The target is the Activator of Hsp90 ATPase homologue 1/2-like C-terminal domain-containing protein from Rothia.

Target sequence: MNFDFDTIALEQVLTFTHDFEATPEALYEAFTSAELLPQWFGPEGFTVPLDTVDIEVREGGPQKFVMVSEENPEFTSPVNGTFHKLVPGELIEGYEAIGVELAETHGMEEGSYFLNRTAFQKIDENTTRVTITQGPMDPAMHEMATAGWKSSFNKLNRILAA

Starting nanobody, numbered sequentially along the chain: QVQLVESGGGLVQPGGSLRLSCAASRSHLPHFFSGWYRQAPGKERESVASHMVGLETIYADSVKGRFTISRDNAKNTVYLQMNSLKPEDTAVYYCTTPLFPLDLGSWGQGTQVTVSS

The predicted pose of the binder on its target:
């Protein structure tokens, strides 16, 4: 597997930032902990059942879980990711293999991967900037994807304040 | 994988109306997000209307006040009501139901809307 955003056309790469009042270490743990991640991941209205979680924080380890709609529990969305690079408090890179049908839908070749990078940068004593980079993703979806991430981040803010 | 089928397109005169439908297999229509996108020949695909649970509906500036997204959960169907249609609305319209942040969703074949005098 070749993990390289530079091989993805720039317009197919989503990038945005969000600032949290939390330490880089606390945010890194929230993104990697099998106990913390299910408490916040997914847009408002979704949960992650603990029995779906399979997370091993190591290069090549699984990052797997299922988002489930509270309003309609038969609606589920599995995440079947794999960690690529981990630098505690600084960086999480992962990928998910894209099935043949989904690859054809998005105009991608067989054996394609969806890449995800989360970077944590302390910008002052109380604030950490999180940068999300993902791709390939149709540019038409970038605004909605950002909104979905920020909806999940509302839940994350609530558990960080507790 | 959820399979979405768009319908309701057709040929209509300027000023006319159409109602597009987006249906899924009975087990997989998302409740949290509903999105309509369109692609005219030679143009990039663009977002037309989208709604995520807990957020306000977002409409493209070019369709505000004319288009309305809605949902019937009992029928597992998302709609796009298009009023006061203009020739520039001519495009293939797609619905999709991605689960961000990590779910890309899928595109169907779309339904053609042609606005011509």

All structures and outcomes here are computed, with no measured affinity behind them.

## Variant 1: position 101

With valine in place of Pro101 in CDR3, the variant is predicted to bind more weakly than the starting design, our first template. The proline rests against the target's Phe41 and Trp149, and its backbone hydrogen-bonds to Gln134. The variant cannot be placed reliably, but the rigid ring plausibly shapes the loop for those contacts.

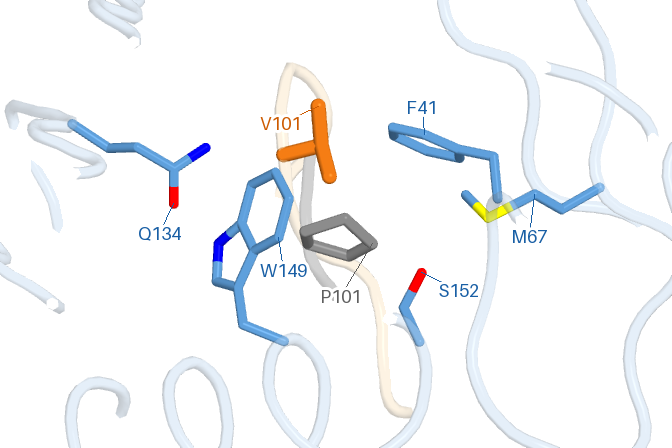
Valine (orange) in place of Pro101 (gray), with target residues (blue) including Phe41, Gln134 and Trp149. The close-ups each come from a single predicted structure, whose polar contacts are dashed; a bond that most other predictions lack is treated as absent in the text.

## Variant 2: positions 30 and 105

With tyrosine in place of Pro30 and histidine in place of Gly105, the modelled interaction loses strength against the template. Pro30 in CDR1 meets the target's Phe75, while Gly105 in CDR3 makes a backbone hydrogen bond to the target's His106. The new pose is too uncertain to show which replacement matters.

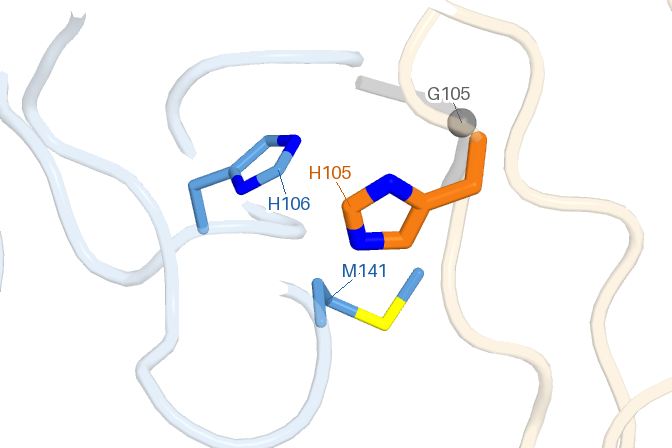
Histidine in place of Gly105, with target His106 and Met141.

## Variant 3: positions 98 and 99

With phenylalanine in place of Pro98 and arginine in place of Leu99, the target is predicted to be engaged far better, and this becomes the template. Pro98 has no stable contact, whereas phenylalanine reaches the target's Met137, Met141 and Ala145, a nonpolar patch well suited to an aromatic ring. Arg99 keeps the leucine's contact with target Ser77 but gives up Phe46, Met67 and Phe75.

The pose also shifts, moving the binder's Phe100 off target Met137 and Met141. Filling that patch from position 98 may help, but the two replacements share the credit.

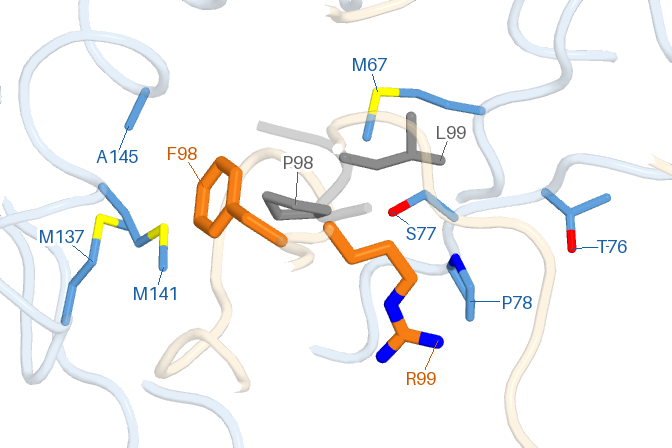
Phenylalanine in place of Pro98 and arginine in place of Leu99, with target Ser77, Met137, Met141 and Ala145.

## Variant 4: position 100

With leucine in place of Phe100, affinity is estimated to be far lower than the template's. The ring now sits among the target's Phe41, Pro43, Met67, Gly148 and Trp149, with its backbone hydrogen-bonded to Ser77. No dependable pose emerges for leucine, which probably cannot fill this pocket as a flat aromatic ring does.

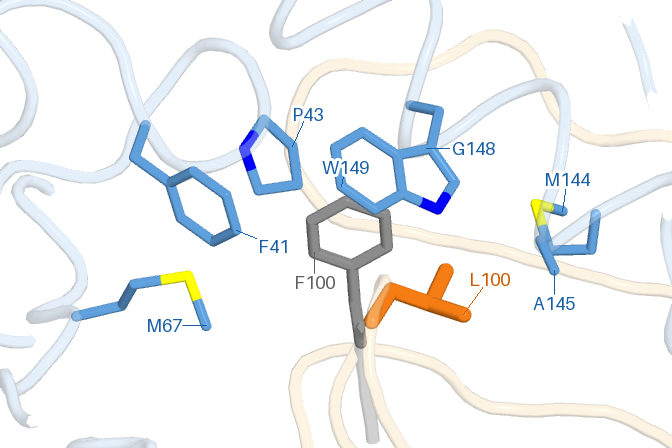
Leucine in place of Phe100, with target Phe41, Pro43, Met67 and Trp149.

## Variant 5: position 31

With threonine in place of His31, the binder is expected to match the template, which stays. The histidine only grazes the target's Phe75 and threonine finds no lasting partner, so little seems at stake here in this pose.

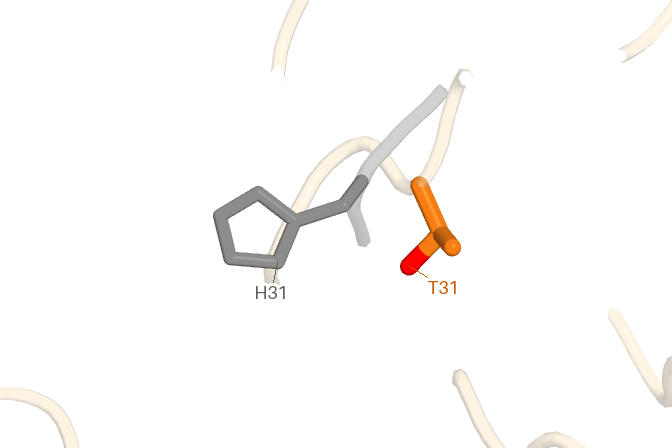
Threonine in place of His31, with no target residue close enough to draw.

## Variant 6: positions 32 and 55

With tyrosine in place of Phe32 and glycine in place of Leu55, variant and template are predicted to bind about equally. Phe32 lies against the target's Phe46, Met67, Phe75 and Ser77. Tyrosine moves to Pro43, Met144 and Gly148, hydrogen-bonding to the backbone of the latter two. In CDR2, glycine loses the leucine's contact with target Ala147. Gains and losses may cancel, and neither replacement is kept.

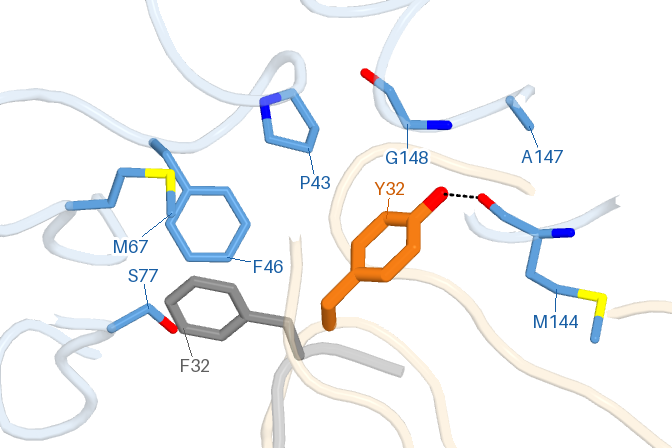
Tyrosine in place of Phe32, with target Pro43, Phe46, Met144 and Gly148.

## Variant 7: position 30

With glycine in place of Pro30, the computed interaction keeps roughly the template's strength. The proline's contact with target Phe75 disappears, as does that between the binder's Ser50 and target Met144. Neither seems essential, and the template is unchanged.

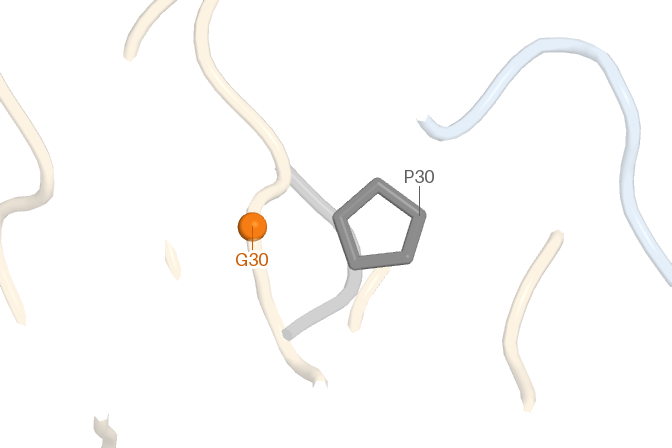
Glycine in place of Pro30, with the old binder laid onto the new pose and no target residue near enough to draw.

## Variant 8: positions 33 and 100

With leucine in place of Phe33 and tyrosine in place of Phe100, the target is predicted to be engaged far worse than by the template. Leu33 keeps the target's Met144 but loses Met141. Tyr100 loses target Phe41 while adding hydrogen bonds to Ser152 and the backbone of Gly148 and Trp149. Extra hydrogen bonds evidently guarantee nothing. Burying a hydroxyl in this pocket may be costly, though the smaller residue at 33 could also be responsible.

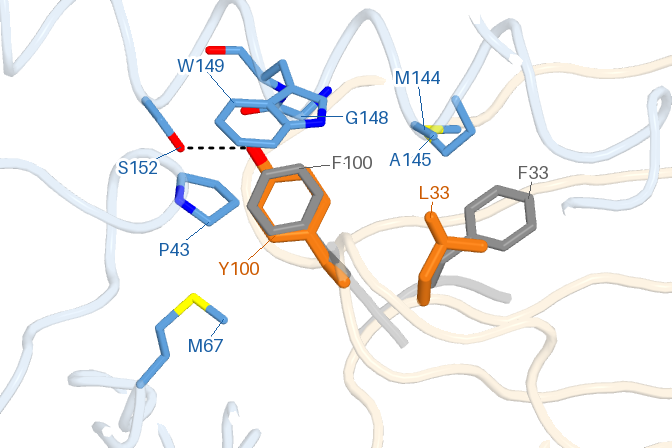
Leucine in place of Phe33 and tyrosine in place of Phe100, with target Met144, Gly148, Trp149 and Ser152.

## Variant 9: positions 104 and 105

With aspartate in place of Leu104 and arginine in place of Gly105, estimated affinity falls below the template's. Leu104 nestles among the target's Leu102, His106, Met108, Phe114 and Pro136 and shares a backbone hydrogen bond with Asp138. Aspartate retains only target Leu102. Arg105 trades the glycine's bond to target His106 for a salt bridge with Asp138, apparently too little to offset putting a charge at a largely nonpolar site.

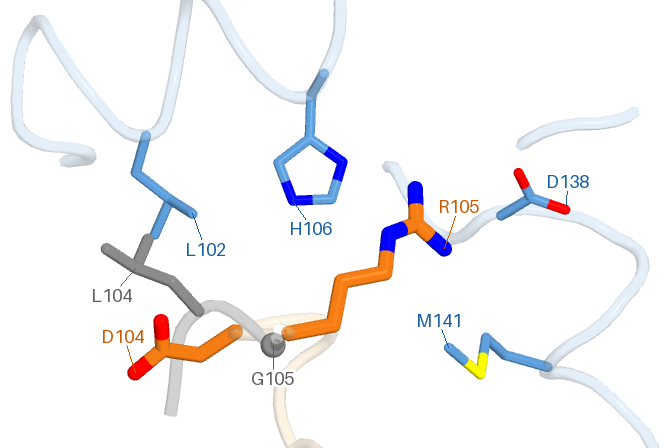
Aspartate in place of Leu104 and arginine in place of Gly105, with target Leu102, His106 and Asp138 and the old binder laid onto the new pose.

## Variant 10: positions 50 and 104

With leucine in place of Ser50 and glycine in place of Leu104, the modelled binder underperforms the template by a wide margin. Leu50 in CDR2 keeps the target's Met144 and adds Glu143. Gly104 makes backbone hydrogen bonds to target His106 and Asp138, but all the leucine's side-chain packing is gone. That vacancy is the likelier cause, although it is not tested alone.

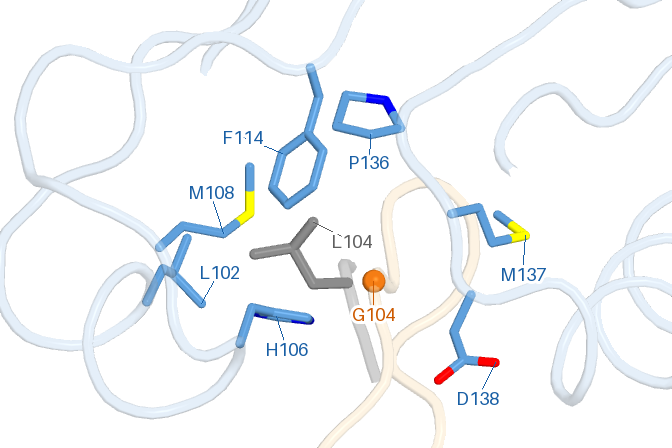
Glycine in place of Leu104, with target Leu102, His106, Met108, Phe114 and Pro136.

## Variant 11: positions 102 and 105

With histidine in place of the binder's Leu102 and leucine in place of Gly105, predicted binding is weaker than the template's. Histidine stays against the target's Phe114 and exchanges Gln134 for a hydrogen bond to Glu96. Leu105 loses the glycine's bond to target His106, and the binder's Leu104 picks up that partner while releasing Asp138. This rearrangement suggests that a side chain at 105 disturbs the loop, though the histidine may contribute.

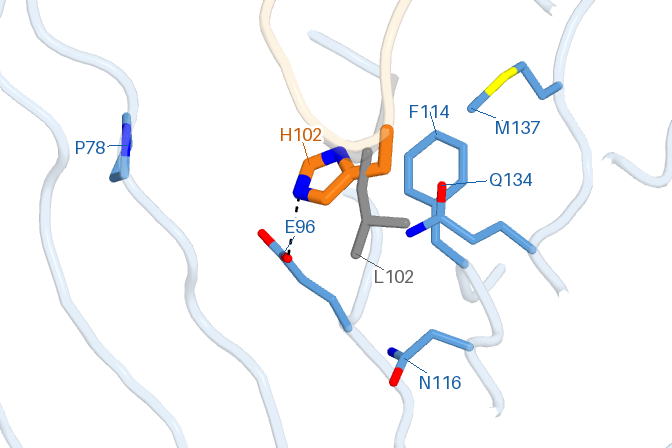
Histidine in place of the binder's Leu102, with target Glu96, Phe114 and Gln134.

## Variant 12: positions 30 and 106

With tyrosine in place of Pro30 and valine in place of Ser106, the predicted interaction holds about level with the template, which stays. Pro30 touches the target's Phe75 and Ser106 only brushes Met141, while neither newcomer makes steady contact. Tolerance of tyrosine here hints that His105 was the problem in variant 2, albeit on a different template.

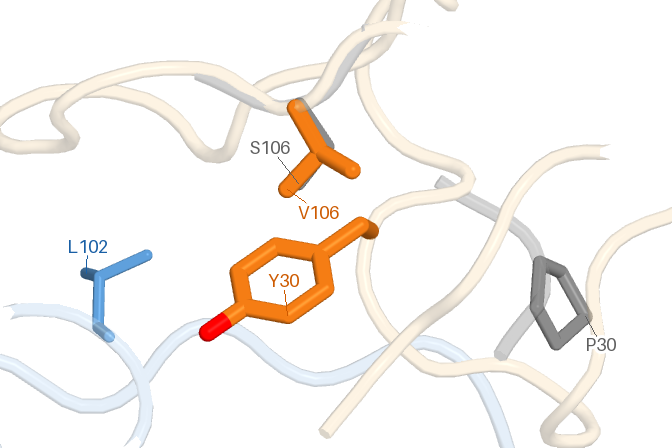
Tyrosine in place of Pro30 and valine in place of Ser106, with target Leu102 and the old binder laid onto the new pose.

## Variant 13: position 32

With tyrosine in place of Phe32 alone, the target is predicted to be engaged better, making this the new template. The ring leaves the target's Met67, Phe75 and Ser77, keeps Phe46, and gains Pro43, Met144 and Gly148. It also hydrogen-bonds to the backbone of Met144 and Gly148, so the added hydroxyl likely anchors it to that helix. Nearby, the binder's His31 gains a hydrogen bond to target Ser69.

By comparison, Gly55 seems to have masked this benefit in variant 6. Losing target Ala147 does not explain that, since Leu55 lets go of it here too.

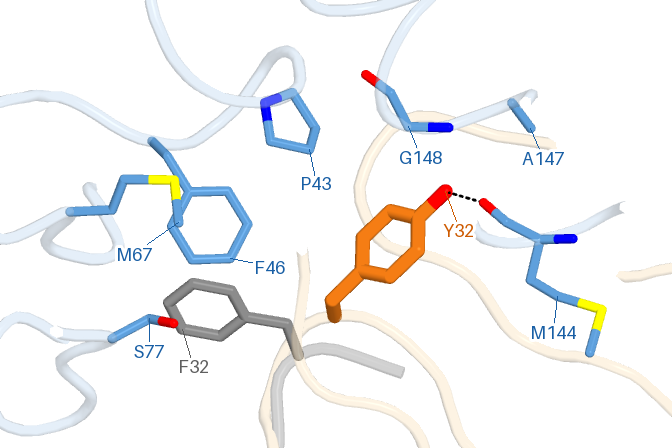
Tyrosine in place of Phe32, with target Pro43, Phe46, Met144 and Gly148.

## Variant 14: positions 53 and 103

With leucine in place of Val53 and glycine in place of Asp103, affinity is estimated to be lower than the template's. Val53 in CDR2 rests on the target's Phe46, whereas leucine only skims Glu44, Ser69 and Glu71. Position 103 makes faint contacts with either residue. The pose shifts, separating the binder's His31 from target Ser69 and its Tyr32 from target Pro43, and either replacement could be the trigger.

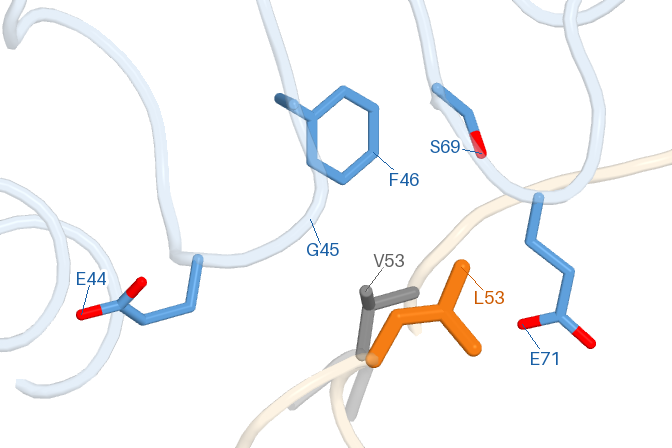
Leucine in place of Val53, with target Glu44, Phe46, Ser69 and Glu71.

## Variant 15: position 104

With phenylalanine in place of Leu104, the binder is expected to perform much like the template, so leucine stays. The ring keeps the target's His106, Met108 and Pro136 and the backbone bond with Asp138, while swapping target Leu102 and Phe114 for Gln12 and Met137. Taken with the aspartate and glycine variants, this suggests the site accepts more than one bulky hydrophobe.

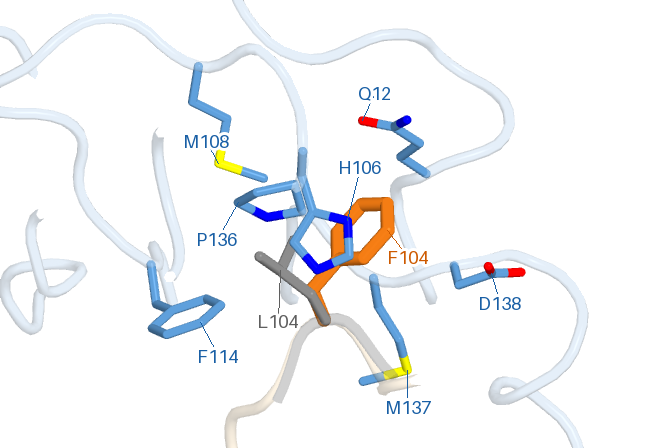
Phenylalanine in place of Leu104, with target Gln12, His106, Met108, Pro136 and Asp138.

## Variant 16: position 103

With glycine in place of Asp103 alone, the variant is predicted to bind less tightly than the template. Aspartate lightly brushes the target's Leu102, Phe114, Pro136 and Met137, and glycine just reaches Met137 and Met141. Such faint contacts don't explain the drop. The pose shifts with the same His31 and Tyr32 losses on the binder as in variant 14, so aspartate may help set the loop's shape.

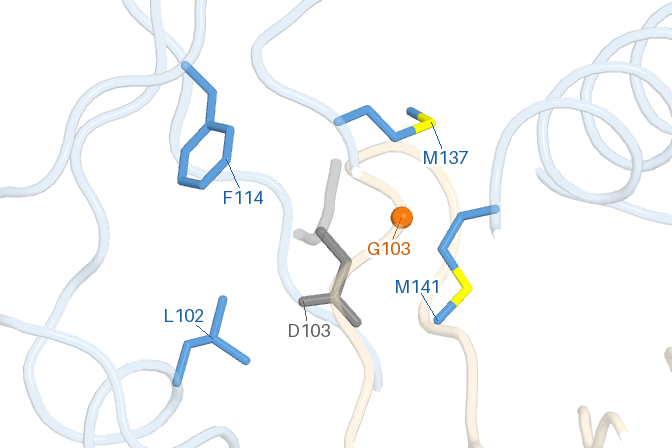
Glycine in place of Asp103, with target Leu102, Phe114, Met137 and Met141.

## Variant 17: positions 53 and 105

With leucine in place of Val53 and serine in place of Gly105, the modelled interaction loses a great deal of strength against the template. Leucine makes only glancing contact with the target's Phe46, and serine gives up the glycine's hydrogen bond to His106, merely grazing Met141. Every variant replacing Gly105 is predicted to be weaker, though each carries a second replacement.

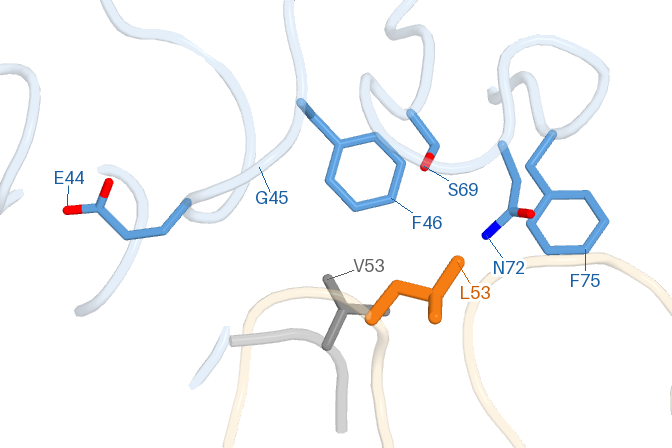
Leucine in place of Val53, with target Glu44, Phe46 and Ser69.

## Variant 18: positions 53 and 103

With aspartate in place of Val53 and leucine in place of Asp103, the target is predicted to be engaged worse than by the template. Asp53 keeps the target's Phe46 and hydrogen-bonds to Ser69 and Asn72, but sits near the like-charged Glu71. Leu103 gains target Met137, Ala145 and a backbone bond with Asp138. The pose shifts, and the binder's Tyr32 loses target Pro43 and its bond to Met144. Repulsion and an altered loop may outweigh the new contacts.

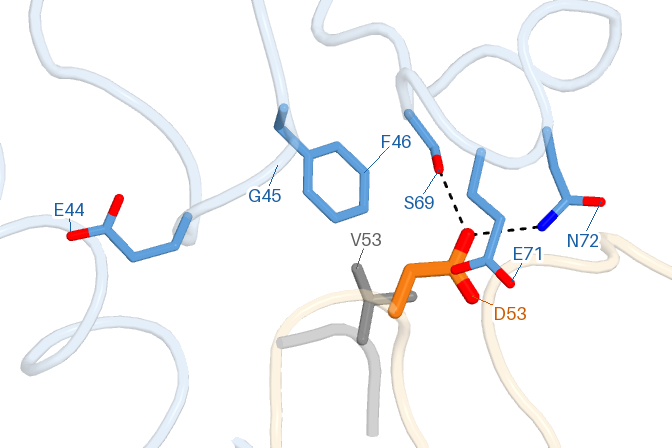
Aspartate in place of Val53, with target Phe46, Ser69, Glu71 and Asn72.

## What this target wants

The best design is variant 13, predicted to bind far better than the start, with a confidently modelled interface. It carries tyrosine in place of Phe32, phenylalanine in place of Pro98 and arginine in place of Leu99.

Final sequence: QVQLVESGGGLVQPGGSLRLSCAASRSHLPHYFSGWYRQAPGKERESVASHMVGLETIYADSVKGRFTISRDNAKNTVYLQMNSLKPEDTAVYYCTTFRFPLDLGSWGQGTQVTVSS

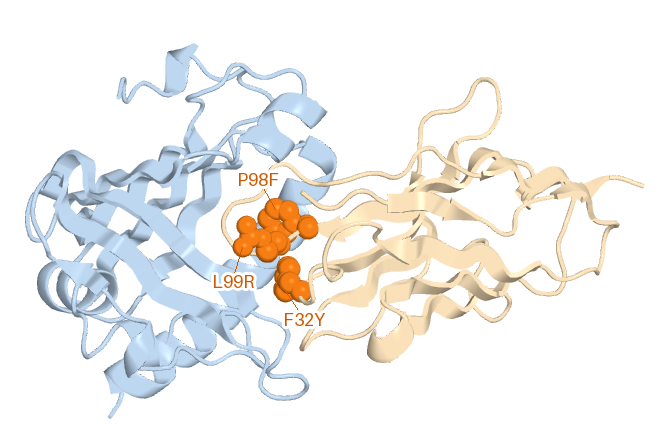
The final complex, with the target pale blue, the binder pale orange and side chains that differ from the start as orange spheres.

The predictions favor a largely hydrophobic CDR3. That means Phe98, paired with Arg99, over the target's Met137 and Met141, then Phe100 and Pro101 against its Phe41 and Trp149, and leucine or phenylalanine at 104 beside its Met108 and Pro136. In CDR1, they favor a tyrosine at 32 that can hydrogen-bond to the backbone of the target's helix. Binder positions 30 and 106 look permissive.

They also favor keeping the binder's Asp103 and, on evidence from paired replacements only, its Phe33, Val53, Leu102 and Gly105. Avoid shrinking the hydrophobic anchors at 100 and 104, and be wary of hydrogen bonds or salt bridges that come at the expense of nonpolar packing.